# Replacements in a nanobody loop against a MerR family regulator

## The starting design and how it sat

The target was a MerR family transcriptional regulator from *Pediococcus*, possibly represented here by a single domain. Proteins of this family bind DNA and control transcription.

Target sequence: MKIEQVAKIFSISSPTLRYYEQEGLLGPVKRVHGIRDYSERDLERLDFILCTKKCGMSLKQIKHFINIYEQGDETIPERLAILQEQLIKSKTTLSELKQSINYLENKIKTVTHLATKHSVK

The binder was a nanobody of 125 residues, numbered sequentially along the chain shown.

Starting design: QVQLVESGGGSVQAGGSLRLSCAASGNTDIINTMGWFRQGPGKEREGVASIRRSDGSTYYTDSVKGRFTISQDNAKNTIYLQMNSLKPEDTAMYFCAGRVSPIKVVKLFFLADYWGRGTQVTVSS

Modelled complex:
């Protein structure tokens, strides 16, 4: 698959794809007639990078995860710990966001009540 | 908890058509891409077609392009696979699949998060 099609599918820029290859996160991507040809394995790796980044992992953390994944099954406990730690952080963020939503809902009730008092008069 | 239920499988002669359906139930809002995989006798499971629920964008494996059409009815939480010009090599167990992901990609690149039980398609010569 060519770089432009990959960029469209994942909604990212072609420069970002080249950057991920340069940083060792992705690839090395095979060239066919001097043109990058992304394999299914390359696309699965890109998907993992983008999903974990969206989950709040840094590119450094993602690169570390990938490096120890390539070392084989003996690193499974460390890989689990990385993911479990990120899950805890994500659950904490969710709890804080729920608190913020509750605050806003209550504030809206207060301002709405004030508006109703003004209208009834 | 998502459940995927396939229907519409059966036997057909080469050149014929079948329409598969997959109904999703439960917490379906978390599913952003749905699609079809198949597994023929003695073969590995392979992706066939997928659709991104948000905008209807589609992806097809090369061996089915121009013959198969994936579609969706989001009001019924259902996807369809219209299979035309069927060949004996299309004989397989067809699985509906759904993916939960923080990114919305059209292609199912690895094992999905939810799978149906499968429906058999048999194409005789």
């Amino acid at each position: 698959m060519k770089i432009e099609q990959v960029a469209k599918i994942f909604s990212i820029s072609s420069p970002t794809l080249r950057y991920y290859e340069q940083e060792g996160l992705l690839g090395p991507v095979k060239r066919v007639h001097g043109i990058r040809d992304y394999s299914e394995r390359d696309l699965e790796r890109l998907d993992f990078i983008l999903c974990t980044k969206k989950c709040g992992m840094s590119l450094k953390q993602i690169k570390h995860f990938i490096n120890i994944y390539e070392q084989g099954d003996e690193t499974i406990p460390e890989r689990l710990a990385i993911l479990q730690e990120q899950l805890i952080k994500s659950k904490t963020t969710l709890s804080e966001l729920k608190q913020s939503i509750n605050y806003l809902e209550n504030k809206i009730k207060t301002v709405t009540h004030l508006a109703t008092k003004h209208s009834v008069k | 908890q998502v459940q995927l239920v396939e229907s519409g499988g059966g036997s057909v002669q080469a050149g014929g058509s079948l329409r598969l359906s997959c109904a999703a139930s439960g917490n379906t809002d978390i599913i952003n891409t749905m699609g079809w995989f198949r597994q023929g006798p003695g073969k590995e499971r392979e992706g066939v077609a997928s659709i991104r629920r948000s905008d209807g964008s589609t992806y097809y494996t090369d061996s089915v392009k121009g013959r198969f059409t994936i579609s969706q009815d989001n009001a019924k939480n259902t996807i369809y696979l219209q299979m035309n010009s069927l060949k004996p090599e299309d004989t397989a167990m067809y699985f509906c699949a759904g993916r939960v992901s923080p990114i919305k990609v059209v292609k199912l690149f690895f094992l999905a998060d939810y799978w149906g039980r499968g429906t058999q398609v048999t194409v005789s010569s």

Both the structures and the binding outcomes below were computed from predicted interfaces; none has been measured.

In the starting model, the long CDR3 loop of the nanobody lay across a largely helical surface of the target. The binder's R99 formed a salt bridge with the target's D47, and its K107 formed another with E40. The other contacts were mostly apolar. P102 rested against C51 and K54 of the target, I103 against F10, D47, L50 and C51, V105 against F10, and F109 against F10 and L43. The surface therefore offered greasy patches with acidic residues nearby. Each variant below carried several replacements and was compared with the template, the best design so far.

## Y59->R, P102->F, I103->T

In the starting design, which served as the first template, Y59 in CDR2 made only slight contact with the target's M1. P102 and I103, in CDR3, both touched C51, with P102 also meeting K54 and I103 also reaching F10, D47 and L50. The variant introduced a charge at 59, an aromatic ring at 102 and a smaller, more polar side chain at 103.

This variant was predicted to show weaker binding than the template, which was retained. The model gave no dependable placement for the new side chains. One plausible reason is that threonine offered the apolar surface less than isoleucine had, though the three replacements were not separated.

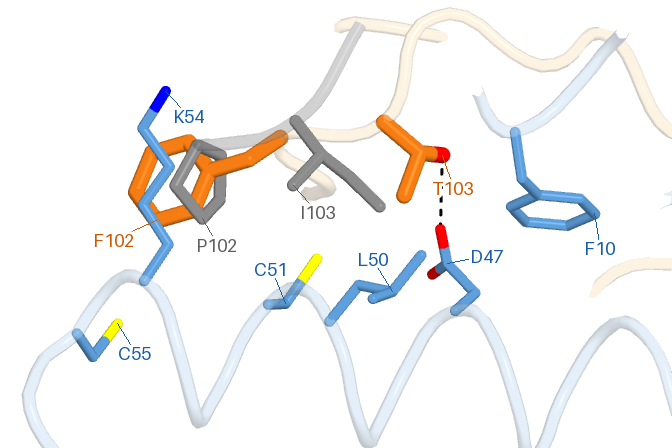
Close-up of P102->F and I103->T, with the old side chains in gray, the new ones in orange and target residues F10, D47, L50, C51, K54 and C55 in blue. In every panel, a dashed line is a polar contact in that particular model; only those that persist from model to model count as bonds in the text.

## V105->L, V106->K, A112->F

V105 lay against the target's F10, V106 only grazed I9, and A112 had no steady contact with the target. All three belonged to CDR3. The variant lengthened the apolar side chain at 105, placed a lysine at 106 and put a phenylalanine at 112.

The effect on binding, judged against the template, was predicted to be an improvement. L105 now touched both I9 and F10, and the backbone of K106 hydrogen-bonded to the backbone of I9. F112 still had no steady contact. Elsewhere, S101 gained a hydrogen bond to D47, F109 reached M1 and F110 reached E40, while I103 left F10 and D47 and K107 lost its salt bridge with E40. The larger apolar side chain at 105 probably suited the I9 and F10 patch, but the gain belongs to the set. All three replacements were carried forward.

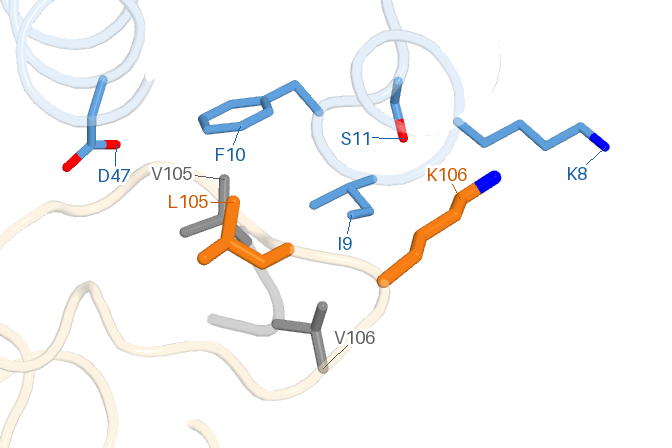
Close-up of V105->L and V106->K near target residues K8, I9, F10, S11 and D47.

## I103->V, K107->E, F110->Y

In the new template, I103 touched the target's L50, C51 and K54, K107 lay against I9, and F110 sat on E40 and L43. The variant trimmed the side chain at 103, reversed the charge at 107 and added a hydroxyl to the ring at 110.

Predicted binding was unchanged, tentatively, and the template stayed as it was. V103 contacted D47, L50 and C51, E107 remained against I9, and Y110 moved to M1 and I9. Valine is only slightly smaller than isoleucine and equally apolar, which may be why the exchange was tolerated.

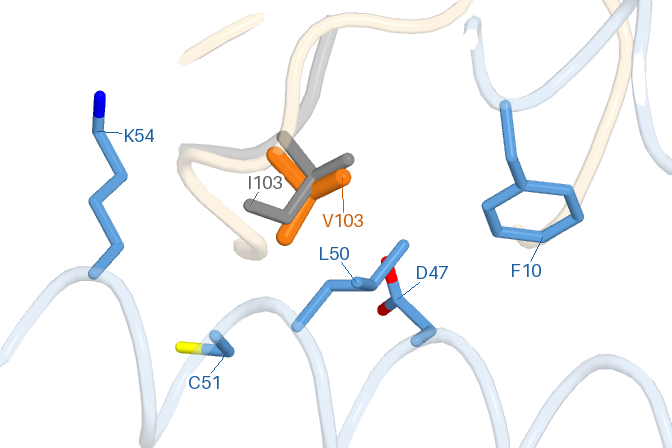
Close-up of I103->V with target residues F10, D47, L50, C51 and K54.

## S101->G, F110->T, L111->Y

S101 hydrogen-bonded to the target's D47, F110 lay on E40 and L43, and L111 filled a site formed by F10, L43, E44 and D47. The variant removed the side chain at 101, replaced an aromatic ring with a small polar group at 110, and put a bulky aromatic at 111.

In short, binding was predicted to be worse, and by a large margin; the template was kept. No reliable placement emerged for the new residues. Threonine has far less apolar surface than phenylalanine, and tyrosine is larger than leucine, so both apolar contacts may have suffered. The individual contributions remain unresolved.

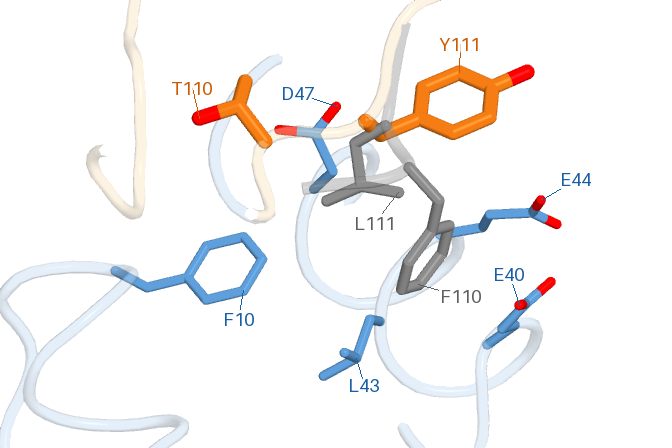
Close-up of F110->T and L111->Y, laid onto the template's pose, with target residues F10, E40, L43, E44 and D47.

## S54->G, I103->V, L108->P

S54 in CDR2 and L108 in CDR3 had no steady contact with the target, whereas I103 touched L50, C51 and K54. The variant combined a glycine at 54 with the valine already seen at 103 and a proline at 108.

These replacements were predicted to leave affinity for the target as it was, and none was adopted. V103 kept L50 and C51. F110 gained contact with I9 but left E40, and F109 moved away from M1 and L43. The similar apolar character of valine and isoleucine may again explain the tolerance at 103.

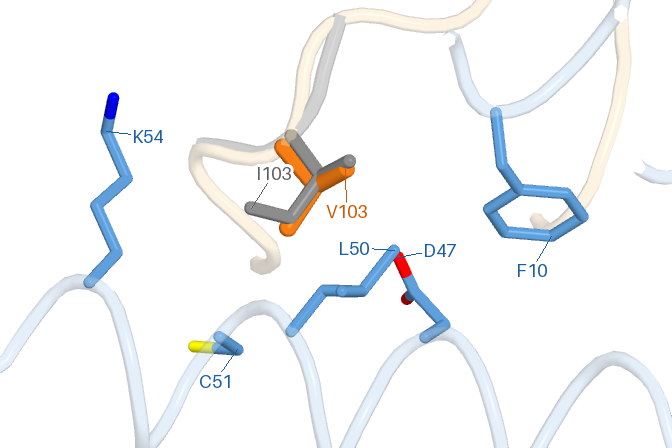
Close-up of I103->V with target residues F10, D47, L50, C51 and K54.

## I30->S, K107->E, F110->Y

I30, in CDR1, had no steady contact with the target. K107 lay against I9, and F110 against E40 and L43. The variant made position 30 polar and repeated the glutamate at 107 and the tyrosine at 110.

Its predicted binding was on par with that of the template, which was again retained. S30 also lacked a steady contact, E107 stayed near I9, and Y110 turned to M1 and I9. Tyrosine keeps the aromatic ring of phenylalanine, which probably allowed it to find other apolar partners.

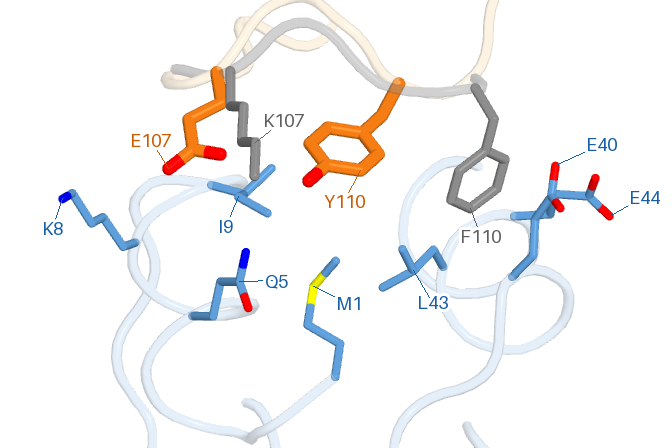
Close-up of K107->E and F110->Y with target residues M1, Q5, K8, I9, E40, L43 and E44.

## R99->I, S101->A, L111->V

R99 formed the salt bridge with the target's D47, and S101 hydrogen-bonded to the same residue. L111 touched F10, L43, E44 and D47. The variant replaced the charged arginine with an apolar side chain, removed the hydroxyl at 101 and shortened the side chain at 111.

The effect on binding was predicted to be a large reduction, and the template did not change. The new side chains had no trustworthy placement. Isoleucine cannot form a salt bridge, so the loss of charge opposite D47 is a likely contributor, although the other two replacements may have added to it.

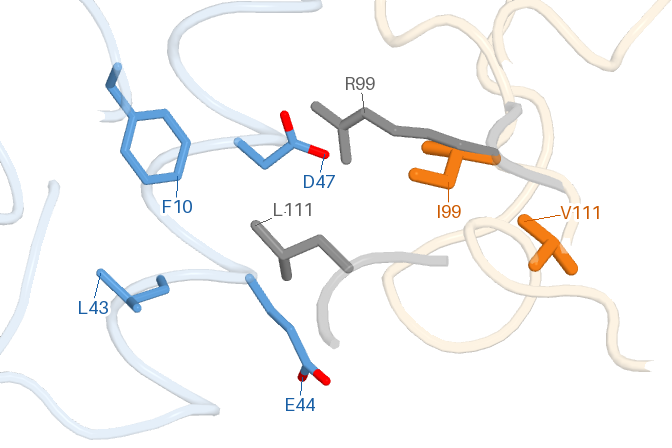
Close-up of R99->I and L111->V, laid onto the template's pose, with target residues F10, L43, E44 and D47.

## I103->L, K106->Q, F110->Y

I103 rested on L50, C51 and K54, the backbone of K106 hydrogen-bonded to the backbone of I9, and F110 covered E40 and L43. The variant exchanged isoleucine for its isomer leucine, lysine for an uncharged glutamine, and phenylalanine for tyrosine.

Predicted binding was reduced, tentatively, and the template was kept. L103 shifted to F10, D47 and L50, leaving C51 and K54, and P102 also lost K54. Q106 preserved the backbone hydrogen bond and touched K8 and I9, while Y110 made only marginal contact with E40 and L43. The different shape of leucine may have suited the C51 side less well, but the result does not isolate position 103.

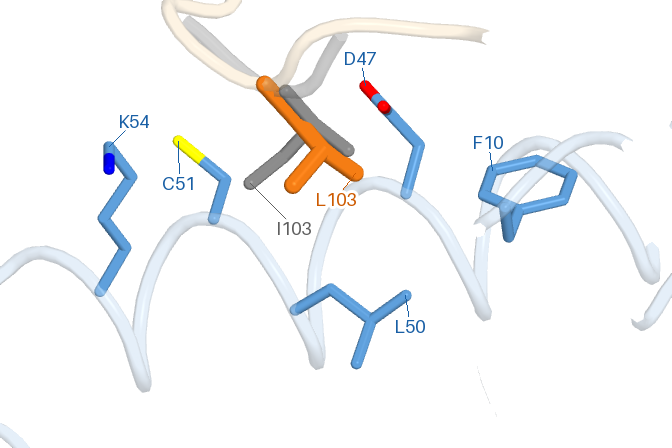
Close-up of I103->L with target residues F10, D47, L50, C51 and K54.

## K107->E, L108->P, F110->Y

K107 lay against I9, L108 had no steady contact, and F110 sat on E40 and L43. This variant joined the glutamate and tyrosine tested earlier to the proline at 108.

In short, binding was predicted to be better. Y110 contacted M1 and I9, E107 only brushed I9, and P108 remained without a steady contact; F109 left M1 and L43. The contacts do not explain the gain. Proline restricts backbone flexibility and might have helped the loop hold its shape, yet neither it nor the 107 and 110 pair had brought a gain in the earlier combinations. All three replacements entered the template.

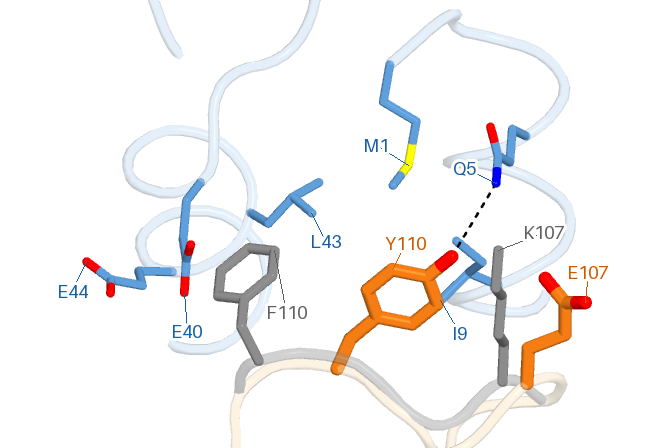
Close-up of K107->E and F110->Y with target residues M1, Q5, I9, E40, L43 and E44.

## R99->L, S101->Q, P102->T

R99 and S101 both engaged the target's D47, by salt bridge and hydrogen bond respectively, and P102 now rested on C51. The variant put an apolar leucine at 99, a longer amide side chain at 101 and a polar threonine at 102.

These replacements were predicted to weaken affinity for the target greatly, and the template stood. The model offered no dependable new contacts. As with isoleucine, leucine carries no charge to pair with D47, which probably contributed.

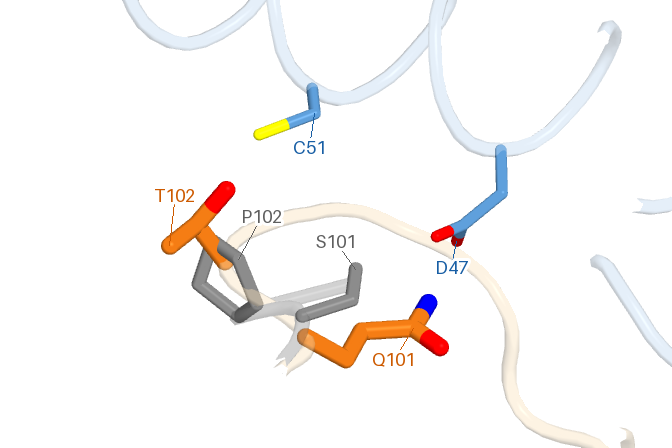
Close-up of S101->Q and P102->T, laid onto the template's pose, with target residues D47 and C51.

## R99->Y, E107->D, L111->V

R99 held its salt bridge with D47, E107 made slight contact with I9, and L111 lay among F10, L43, E44 and D47. The variant placed an uncharged aromatic at 99, shortened the acid at 107 and repeated the valine at 111.

It was predicted to show much weaker binding than the template, which was retained. The new side chains could not be placed with confidence. Tyrosine lacks arginine's positive charge and so could not maintain the salt bridge, a probable part of the loss.

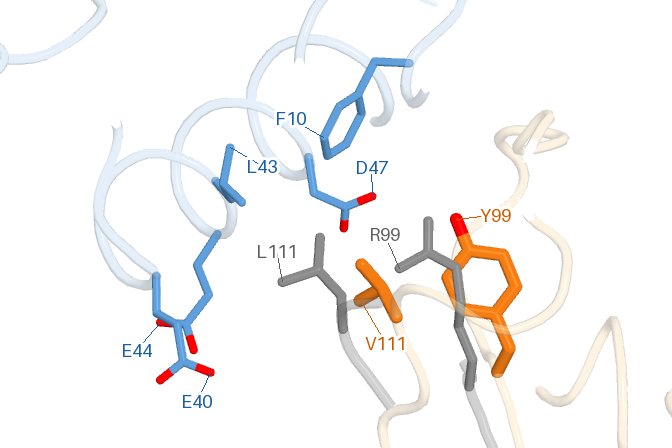
Close-up of R99->Y and L111->V with target residues F10, E40, L43, E44 and D47.

## I103->N, K106->Y, E107->F

I103 covered L50, C51 and K54. K106 touched I9 and hydrogen-bonded to its backbone through its own, while E107 only skimmed the same residue. The variant introduced a polar amide at 103 and aromatic rings at 106 and 107.

The effect on binding was predicted to be a large reduction, so nothing was carried forward. No reliable placement was available for the three residues. Asparagine is poorly matched to an apolar contact, a likely part of the loss, although two bulky rings arrived with it.

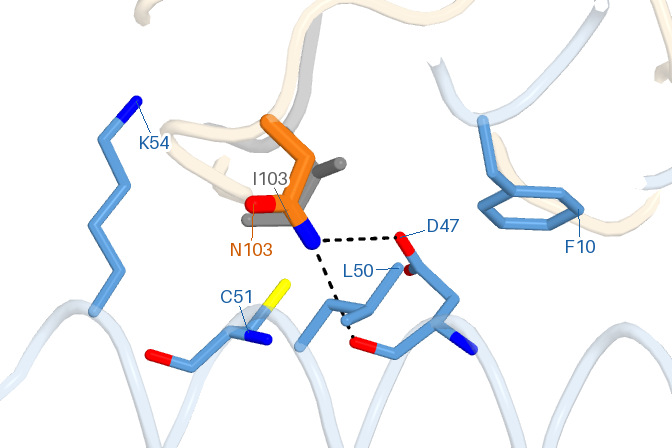
Close-up of I103->N with target residues F10, D47, L50, C51 and K54.

## S101->P, L105->F, Y110->K

S101 hydrogen-bonded to D47, L105 touched I9 and F10, and Y110 touched M1 and I9. The variant put a proline at 101, a larger aromatic at 105 and a charged lysine at 110.

Predicted binding was reduced, tentatively but by a wide margin, and the template remained. The model did not settle the new contacts. Lysine lacks the aromatic ring that had met M1 and I9, and proline has no hydroxyl to replace that of serine; either change could have contributed.

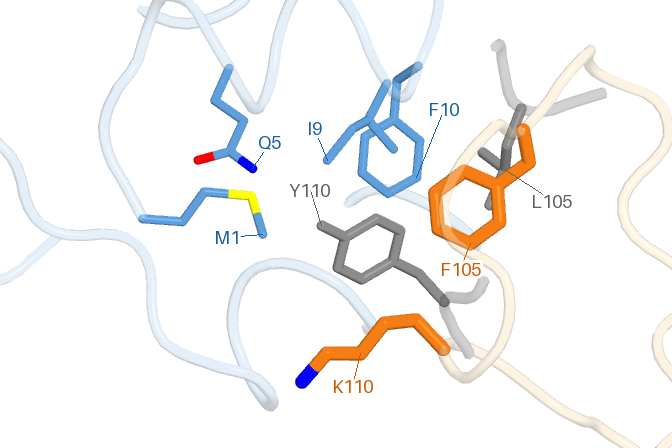
Close-up of L105->F and Y110->K with target residues M1, Q5, I9 and F10.

## R99->H, I103->Y, L105->I

R99 paired with D47, I103 lay on L50, C51 and K54, and L105 lay on I9 and F10. The variant substituted histidine at 99, a bulky tyrosine at 103 and isoleucine at 105.

In short, binding was predicted to be much worse, and the template was unchanged. The new residues had no trustworthy pose. Histidine is mostly uncharged near neutral pH, so it is probably a less dependable partner for D47 than arginine; the larger ring at 103 may also have fitted poorly.

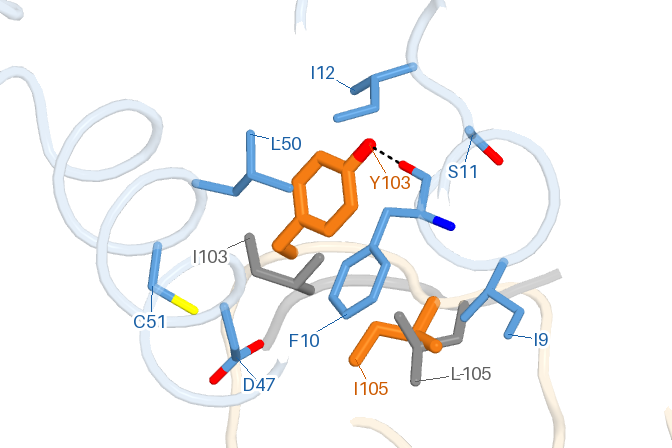
Close-up of I103->Y and L105->I with target residues I9, F10, S11, I12, D47, L50 and C51.

## S101->D, I103->G, E107->K

S101 hydrogen-bonded to D47, I103 covered L50, C51 and K54, and E107 barely met I9. The variant placed an acid at 101, removed the side chain at 103 and restored lysine at 107.

These replacements were predicted to weaken affinity for the target greatly, and none was kept. Their contacts could not be assigned reliably. An aspartate near D47 would probably be repelled by its like charge, while glycine removed the apolar side chain from 103.

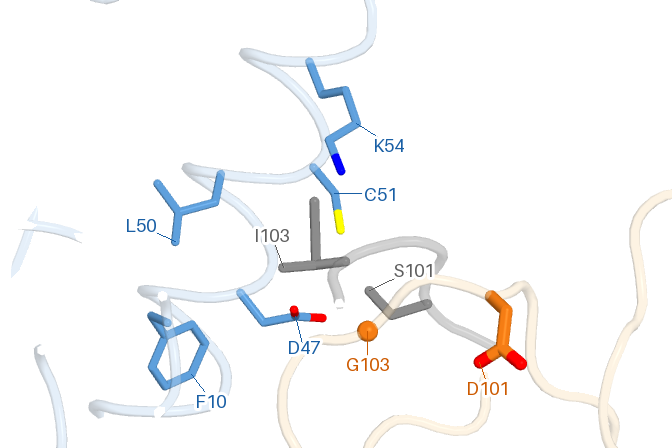
Close-up of S101->D and I103->G with target residues F10, D47, L50, C51 and K54.

## I103->L, Y110->R, L111->K

I103 touched L50, C51 and K54, Y110 touched M1 and I9, and L111 touched F10, L43, E44 and D47. The variant repeated leucine at 103 and placed positive charges at 110 and 111.

It was predicted to show much weaker binding than the template, which was kept. No dependable contacts emerged. Although E44 and D47 are acidic, a lysine at 111 would also have to sit beside F10 and L43, a probable mismatch for its charge.

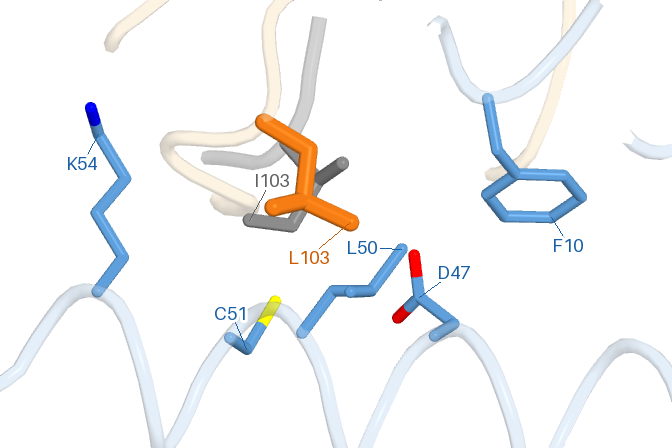
Close-up of I103->L with target residues F10, D47, L50, C51 and K54.

## P102->K, E107->Y, L111->I

P102 rested on C51, E107 made slight contact with I9, and L111 sat among F10, L43, E44 and D47. The variant put a long charged side chain at 102, an aromatic at 107 and leucine's isomer at 111.

The effect on binding was predicted to be a large reduction, and the template was retained. The new side chains had no reliable placement. Lysine's charge may have been unsuited to the contact with C51, but the contributions of the three replacements cannot be separated.

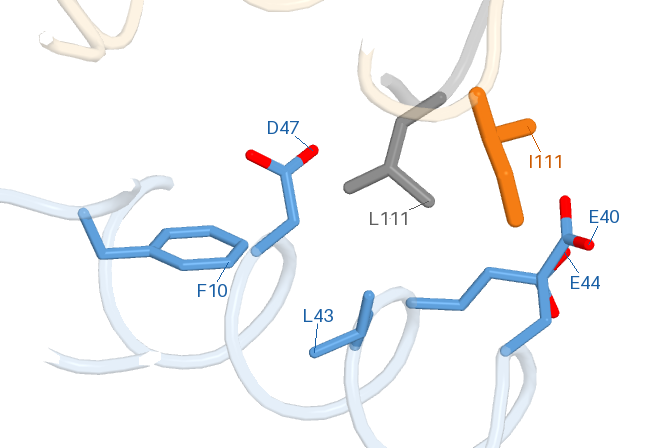
Close-up of L111->I, laid onto the template's pose, with target residues F10, E40, L43, E44 and D47.

## The best design

The best design overall was the template established by K107->E, L108->P and F110->Y, which also carried V105->L, V106->K and A112->F. It was predicted to bind far better than the starting design, with moderate confidence in its interface.

Best design: QVQLVESGGGSVQAGGSLRLSCAASGNTDIINTMGWFRQGPGKEREGVASIRRSDGSTYYTDSVKGRFTISQDNAKNTIYLQMNSLKPEDTAMYFCAGRVSPIKLKEPFYLFDYWGRGTQVTVSS

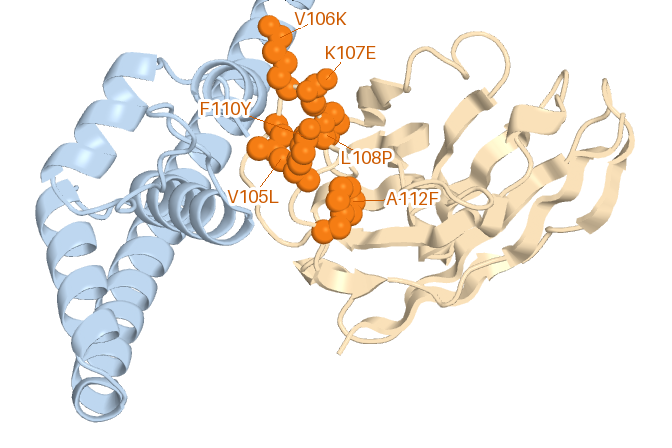
The whole complex, with the target in pale blue, the binder in pale orange and the side chains that differ from the start shown as orange spheres.

## What this target wants from a binder

The predictions favored a CDR3 that matched the target's mixed surface: polar or positive groups at D47, and apolar side chains over its greasy patches. At binder position 99, arginine supplied the positive charge, and every uncharged or weakly charged substitute appeared in a variant with a large predicted loss. Serine at 101 was the companion to keep; glycine, alanine, glutamine, proline and aspartate all accompanied similar predicted losses.

Apolar contacts carried much of the remainder. Position 103 favored isoleucine, with valine tolerated, against L50 and C51. Leucine at 105 suited I9 and F10, and leucine at 111 suited the site around F10 and L43. At 110 an aromatic ring was favored, with tyrosine reaching M1 and I9 in the best design. Proline at 102 was worth retaining beside C51. At 106, lysine accompanied a useful backbone hydrogen bond to I9, but glutamine kept that bond too, so the lysine side chain was not shown to be essential.

The original salt bridge from K107 to E40 appeared dispensable, since predicted binding improved without it. Polar substitutes at 103, charged ones at 110 or 111, and lost charge at 99 are best avoided, as far as the predictions show. These cautions remain provisional: replacements were tested in groups, so even the recurring losses do not prove the effect of any single residue.